Client: The target is a Tc1-like transposase DDE domain-containing protein from Alphaproteobacteria.

Target sequence: MVFLDETWVKTNLAPLRGWGPRGQRLDAQTPHGHWRTLTFIAALRHDRVSAPWVVDGPINGAIFRRYVETVLVPELKPGDVVILDNLGSHKGRAARAAIRAAGAHLLFLPPYSPDLNPIEQLFSKLKHFTRAGEPRTVEATWRRVGHVLDRVAPNECANYLTNSGYASV

Starting binder: DDDDEWEIVAEVVISPEGVRVSSESSVSEAEAVRLAKRLKALGRDRRRFRVGDRLIVPVPTPPLGGKHSYRLTFLFLRRKR

This is the structural model for those sequences.
């Protein structure tokens, strides 16, 4: 079983004060707030977290397709069951076809069923420890995410599945 | 894919092993690589960038089993007509 999902990670970034790529003032897309939303996407197996990406801003259907084709599928084995929430961006034909072409099965969770996806427990830990580190840059947030993931033990992954009602084998 | 507002027209992957690029025929691979290297050199506050009609999205792999990510991907997106 391969549980796939994405979550938002908010971080309190320092204001940008430098210049853009062409010596121009950097775009003030967040003129009032220091908060930036990053999207973390990963796969949870019974023994590990795999296929992680951190994306600055939202994941659309095109980005999700590329994630599936280039990051997720290379880690899939025939007979794997990929389990997703029922979001529109996850339903693109190309992404579904790539999963099935790898020999994996695809299962969508029922609507409004976050407790059926054990990856939510990982996301809760990730958000807690990322916020506790108070990262002030996109890179610091990205590095903090990596440190948290490195500390997710195989038995912890198995416990997430068990806590959601799945067999940990 | 038919309903996506955006399409990916190029991808540049920068890693210790080198630089990999793929692009649609309408996009110069050399120009995409050059731009991705410039955006990487902006340092620790990598962000989405708008360059012409394109949105460039940095996608670092979080570092696992080590200190720092050795792979940084830039996705080049364009709105569908």
């Amino acid at each position: 079983m391969v549980f796939l999902d994405e979550t938002w990670v908010k971080t309190n970034l320092a204001p940008l004060r430098g210049w853009g790529p062409r010596g121009q003032r950097l775009d003030a897309q967040t003129p009032h707030g220091h908060w930036r939303t990053l999207t973390f996407i990963a796969a949870l197996r019974h023994d590990r977290v795999s296929a992680p990406w951190v994306v600055d801003g939202p994941i659309n259907g095109a980005i999700f397709r590329r994630y599936v084709e280039t990051v997720l599928v290379p880690e899939l084995k025939p007979g794997d069951v990929v389990i997703l929430d029922n979001l529109g961006s996850h339903k693109g034909r190309a992404a579904r076809a790539a999963i099935r072409a790898a020999g994996a099965h695809l299962l969508f969770l029922p609507p409004y069923s976050p407790d059926l996806n054990p990856i939510e427990q990982l996301f809760s830990k990730l958000k807690h420890f990322t916020r506790a580190g108070e990262p002030r840059t996109v890179e610091a947030t990205w590095r903090r995410v990596g440190h948290v993931l490195d500390r997710v033990a195989p038995n912890e992954c198995a416990n997430y599945l068990t806590n959601s009602g799945y067999a940990s084998v | 894919d038919d309903d996506d507002e955006w399409e990916i027209v190029a991808e540049v992957v920068i890693s210790p092993e080198g630089v990999r690029v793929s692009s649609e025929s309408s996009v110069s691979e050399a120009e995409a690589v050059r731009l991705a290297k410039r955006l990487k050199a902006l340092g620790r506050d990598r962000r989405r960038f708008r360059v012409g009609d394109r949105l460039i999205v940095p996608v670092p792999t979080p570092p696992l089993g080590g200190k720092h990510s050795y792979r940084l991907t830039f996705l080049f997106l364009r709105r569908k007509r």

Consultant: All structures and binding effects here are computed rather than measured.

Client: What happens with the binder mutations Arg38 to Asp, Val57 to Trp and Thr61 to Trp?

Consultant: The design comes out far behind the start in the prediction, with no reliable pose. Binder Val57, in strand 4, rests against target Ile63, while Thr61 only grazes the target and Arg38 has no lasting contact. Two bulky tryptophans may crowd this strand. The start remains our reference.

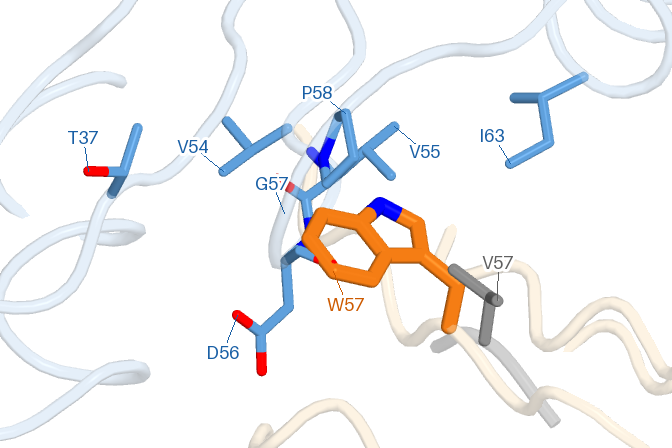
Val57 to Trp near target Val55 and Ile63, with the old side chain gray, the new one orange and target residues blue. Throughout, dashed lines are the polar contacts of just the one model drawn; the text goes by what most predictions agree on, which may be fewer bonds.

Client: And Gly43 to Ile, Arg48 to Ala and Pro63 to Tyr?

Consultant: These are strongly disfavored by the calculation, and the binder's placement becomes uncertain. Its loop residue Arg48 hydrogen-bonds to the backbone of target Asp56 and Pro58, which alanine's side chain cannot do. Binder Pro63 lies against target Trp142 and Arg143 and may also matter.

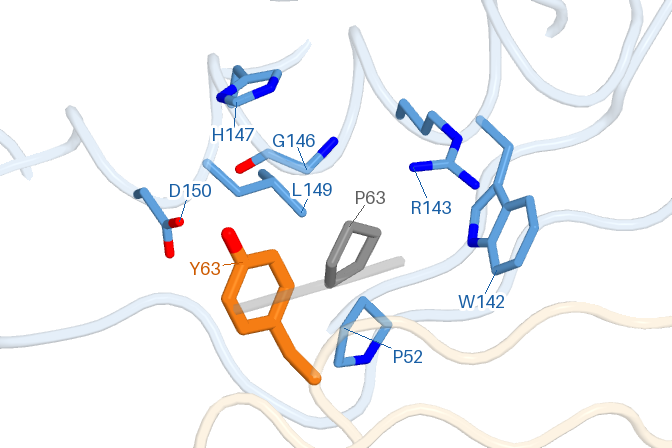
Pro63 to Tyr near target Trp142 and Arg143.

Client: How about Glu11 to Ile, Phe49 to Met and Leu75 to Met?

Consultant: Predicted affinity decreases sharply, and no dependable complex emerges. Isoleucine cannot keep the salt bridge from binder Glu11, in strand 1, to target Arg66. Methionine may also fit less well where binder Leu75 meets target Trp53 and Ile63.

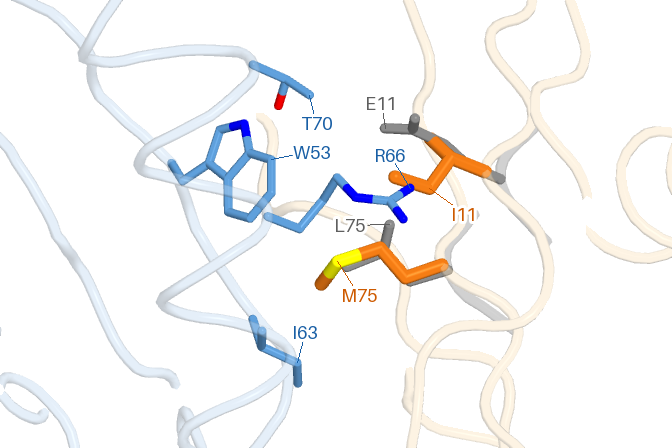
Leu75 to Met and Glu11 to Ile near target Trp53, Ile63 and Arg66.

Client: What about Phe49 to Tyr, Pro60 to Ala and Pro62 to Ile?

Consultant: This design far outperforms the reference in silico and replaces it, so all three mutations carry forward. Binder Ile62 gains a backbone hydrogen bond with target Pro52 and nestles against Pro52, Val54 and Trp142. Unlike proline, it has a backbone NH to donate, which plausibly extends strand 4's pairing with the target.

Binder Ala60 keeps the backbone bond to target Val54, and Tyr49 makes no lasting contact. Elsewhere, binder Pro58 now pairs with target Asp56, and binder Asp4 bonds to the backbone of target Gly61 and Ala62. No single mutation can take the credit.

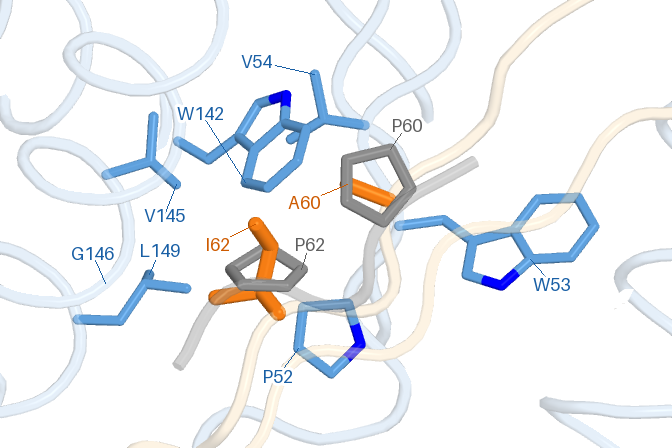
Pro62 to Ile and Pro60 to Ala near target Pro52, Val54 and Trp142.

Client: From there, Glu7 to Pro, Arg44 to His and Val59 to Leu?

Consultant: They are predicted to weaken binding greatly. Binder Leu59 still touches target Trp53 and Val55, and positions 7 and 44 remain marginal. Binder Asp4 and Val57 stop packing against target Gly61 and Ile63, respectively. Proline may distort strand 1, but the contacts leave so large a drop unexplained.

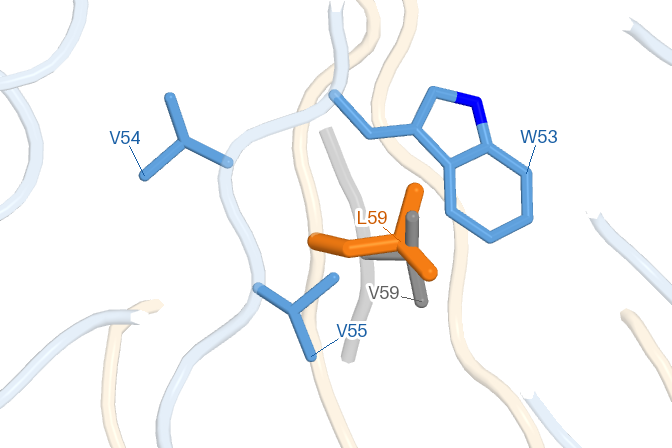
Val59 to Leu beside target Trp53, Val54 and Val55.

Client: Arg46 to Glu, Ala60 to Lys and Ile62 to Leu?

Consultant: That combination underperforms in silico. Binder Lys60 and Leu62 preserve the strand pairing. However, Glu46 in the binder's loop gives up arginine's packing on target Trp142 and, despite new hydrogen bonds, brings negative charge close to target Glu139. Binder Leu72 also leaves Trp142, so repulsion and poorer packing are both plausible causes.

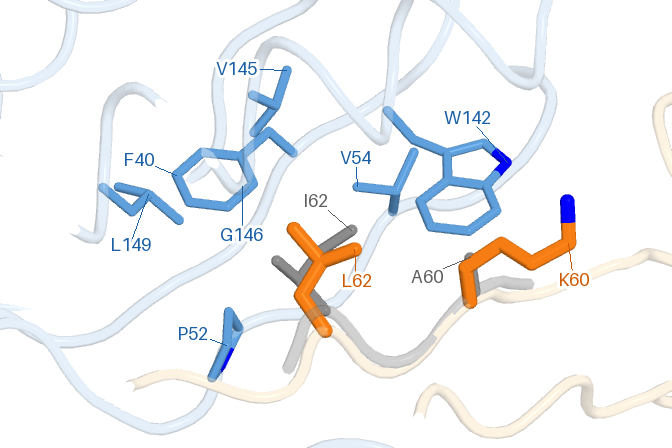
Ile62 to Leu and Ala60 to Lys near target Pro52, Val54 and Trp142.

Client: How do Trp6 to Ser, Ile8 to Leu and Arg48 to Tyr fare?

Consultant: They fall far behind in the prediction, and the binder shifts. Its Tyr48 keeps none of arginine's contacts with target Asp56, Gly57 and Pro58, suggesting a lost anchor. Binder Ser6 gains a hydrogen bond to target Asn60, while Leu8 stays on target Arg66 but loses Ala62.

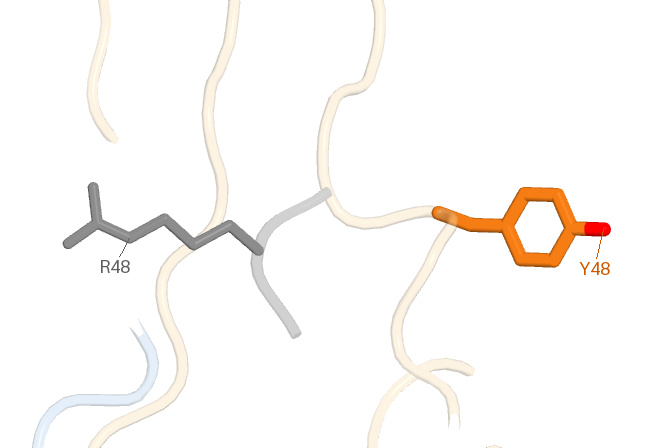
Arg48 to Tyr, with the old binder overlaid on the new pose.

Client: And Arg44 to Pro, Ile62 to Thr and Tyr70 to Lys?

Consultant: Predicted affinity decreases. The smaller, polar Thr62 only brushes the target's hydrophobic Pro52, Val54 and Trp142, and loses its backbone bond. In the binder's strand 5, Tyr70 lies against target Trp142 and Arg143, whereas lysine puts positive charge beside that arginine. Either could cost predicted binding; binder Pro44 stays peripheral.

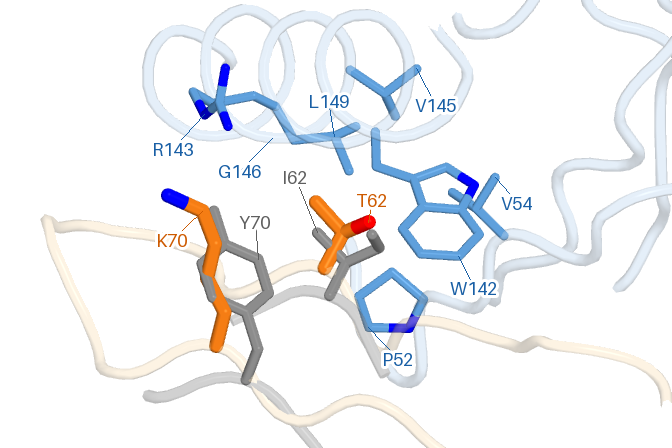
Ile62 to Thr and Tyr70 to Lys near target Val54, Trp142 and Arg143.

Client: What about Arg44 to Tyr, Asp45 to Tyr and Thr61 to Trp?

Consultant: The calculation disfavors them heavily. Binder Trp61 still leans on target Trp53 but lacks threonine's hydrogen bond to it. Binder Tyr45 gains a backbone bond to target Arg36, Tyr44 finds no steady partner, and Arg48 loses its backbone bond to target Asp56. The added rings may disturb the polar contacts.

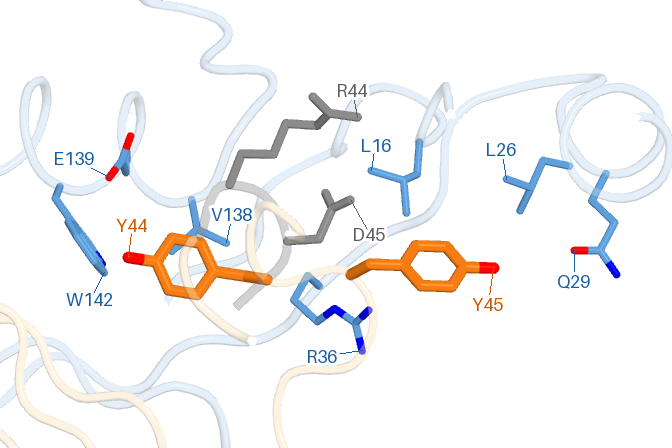
Asp45 to Tyr and Arg44 to Tyr near target Arg36, Val138 and Glu139.

Client: Asp4 to Gln, Arg48 to Val and Val57 to Asp?

Consultant: This design underperforms badly in silico, in a shifted pose. All three binder positions lose their target partners: Gly61 and Ala62 for position 4, Asp56 through Pro58 for position 48, and Ile63 for position 57. Valine cannot reproduce arginine's side-chain hydrogen bonds, and aspartate probably suits a hydrophobic neighbor poorly.

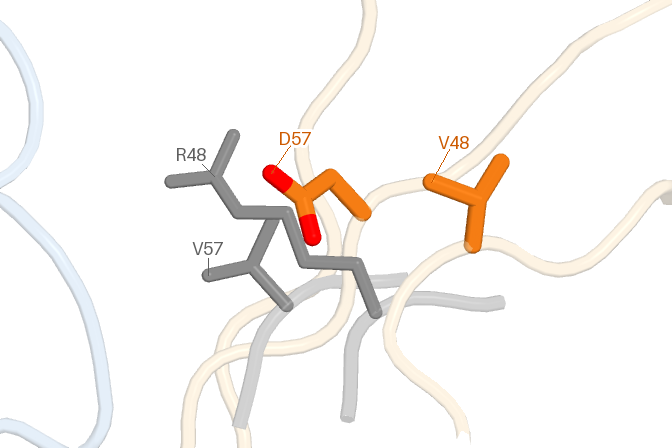
Arg48 to Val and Val57 to Asp, with the old binder overlaid on the new pose.

Client: How about Val59 to Phe, Tyr70 to Ile and Leu77 to Thr?

Consultant: A large loss of binding is predicted, with no trustworthy pose. Phenylalanine may be too big where binder Val59 meets target Trp53 and Val55. The other mutations take the ring away from target Trp142 and Arg143 and shrink the hydrophobic side chain facing target Ile63.

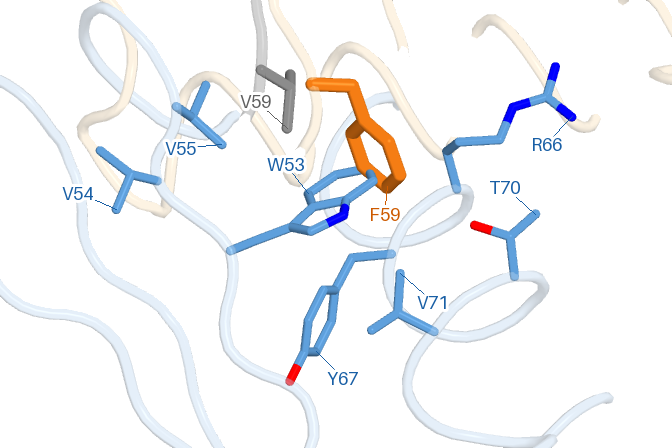
Val59 to Phe near target Trp53 and Val55.

Client: And Glu11 to Arg, Asp45 to Glu and Arg46 to Val?

Consultant: They come out far behind in the prediction, which cannot settle on a pose. Binder Arg11 would face target Arg66, probably turning a salt bridge into repulsion. Binder Val46 may also be too short to cover target Val138 and Trp142 as arginine does.

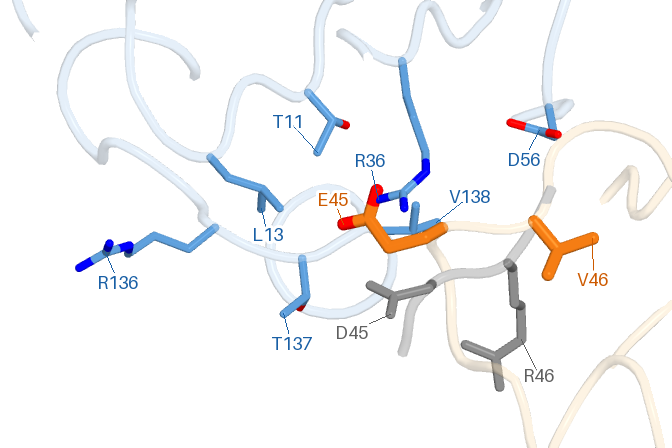
Arg46 to Val and Asp45 to Glu near target Arg36 and Val138.

Client: What about Asp2 to Glu, Glu11 to Arg and Leu64 to Ile?

Consultant: Predicted affinity drops steeply, again without a credible pose. The recurring charge reversal opposite target Arg66 is a suspect, though it never appears alone. Isoleucine's branching could also upset the fit of binder Leu64 against target Pro52 and Leu149.

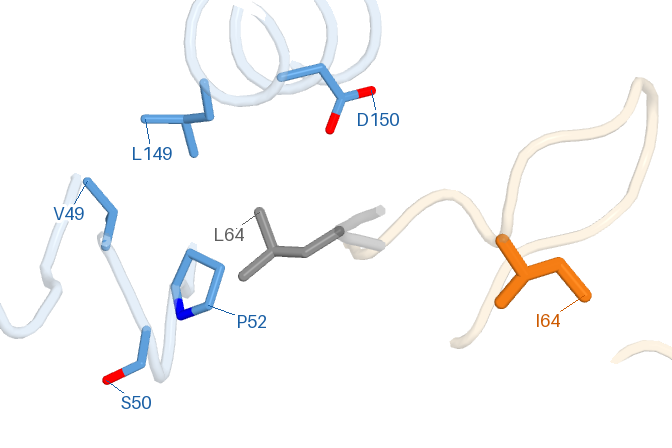
Leu64 to Ile near target Pro52 and Leu149.

Client: Trp6 to Tyr, Ala60 to Pro and Ile62 to Thr?

Consultant: These are predicted to weaken binding considerably. The pose moves, and binder Pro60 pairs with target Asp56 instead of Val54, suggesting that the strand slips. Binder Thr62 retains only target Trp142, and Arg48 loses its hold on target Asp56. Binder Tyr6, like the tryptophan, makes only glancing contact.

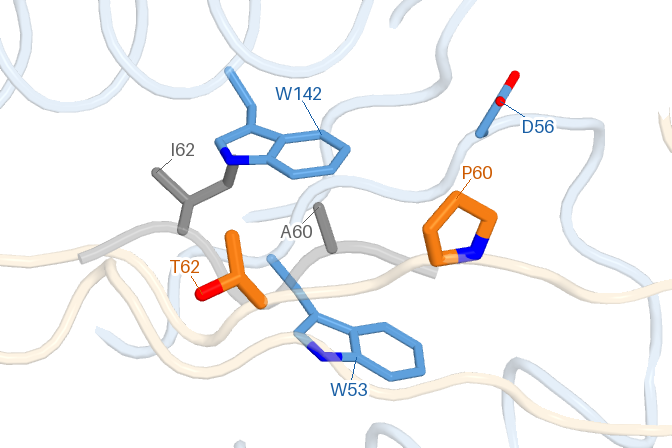
Ile62 to Thr and Ala60 to Pro near target Trp53, Asp56 and Trp142.

Client: How do Arg54 to Leu, Pro63 to Glu and His68 to Gly fare?

Consultant: They come out ahead in the prediction, and this design becomes the reference. The mutated residues do little directly: binder Leu54 has no lasting contact, and Glu63 and Gly68 only skim the target. However, binder Lys67 gains backbone hydrogen bonds to target His147 and Asp150, and binder Glu11 packs against target Arg66, although Val57 leaves target Ile63. Removing a proline and adding a glycine may let the loop settle against the target's helix.

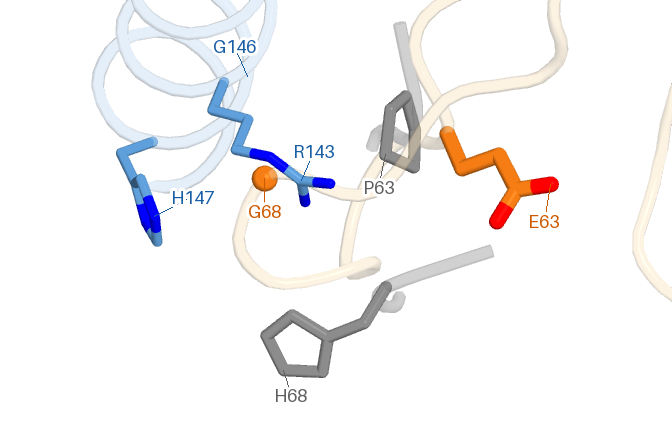
His68 to Gly and Pro63 to Glu near target Arg143, Gly146 and His147.

Client: And Arg47 to Leu, Val59 to Trp and Gly68 to Tyr?

Consultant: The calculation strongly disfavors them and gives no reliable placement, even though binder Leu47 removes a like charge near target Arg36. Tryptophan may overfill the space at target Trp53 and Val55, and tyrosine may crowd the binder's loop near target Gly146 and His147.

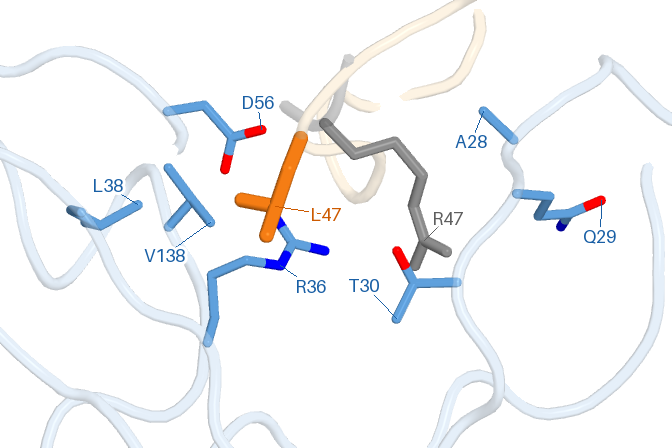
Arg47 to Leu near target Arg36 and Leu38.

Client: Which design is best overall?

Consultant: The one carrying Phe49 to Tyr, Arg54 to Leu, Pro60 to Ala, Pro62 to Ile, Pro63 to Glu and His68 to Gly. It far outperforms the start in silico, with a confidently predicted interface.

Final binder: DDDDEWEIVAEVVISPEGVRVSSESSVSEAEAVRLAKRLKALGRDRRRYRVGDLLIVPVATIELGGKGSYRLTFLFLRRKR

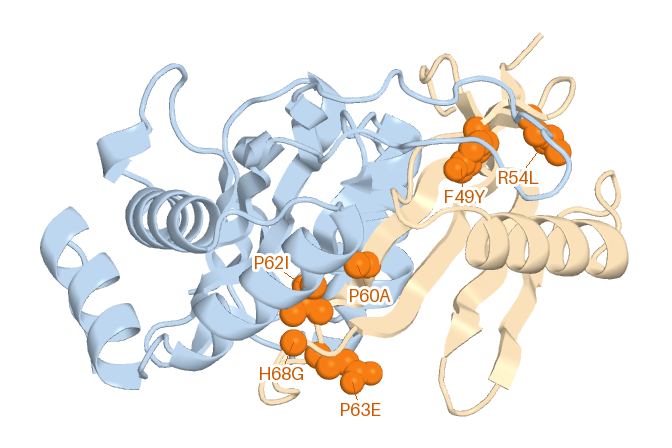
The final complex, with the target pale blue, the binder pale orange and side chains differing from the start as orange spheres.

Client: So what does this target want from a binder?

Consultant: The predictions favor a strand whose backbone pairs with target Pro52, Val54 and Asp56, through binder Ile62, Ala60 and Pro58. Position 62 appears to need a hydrophobic side chain with a backbone NH, position 59 a compact valine, and position 61 a small hydrogen-bonding threonine. Around these, binder Tyr70 and Leu72 cover target Trp142, Leu75 and Leu77 cover target Ile63, and Leu64 meets target Leu149, in a loop that seems to benefit from flexibility.

The favored polar anchors are binder Arg48 at target Asp56 and Pro58, binder Glu11 opposite target Arg66, and binder Arg46 opposite target Glu139. The calculations disfavor designs that replace those anchors, put bulky rings at binder positions 57, 59 or 61, use threonine at 62, or add positive charge beside target Arg143. Because the mutations always come in groups, these single-position preferences remain inferences.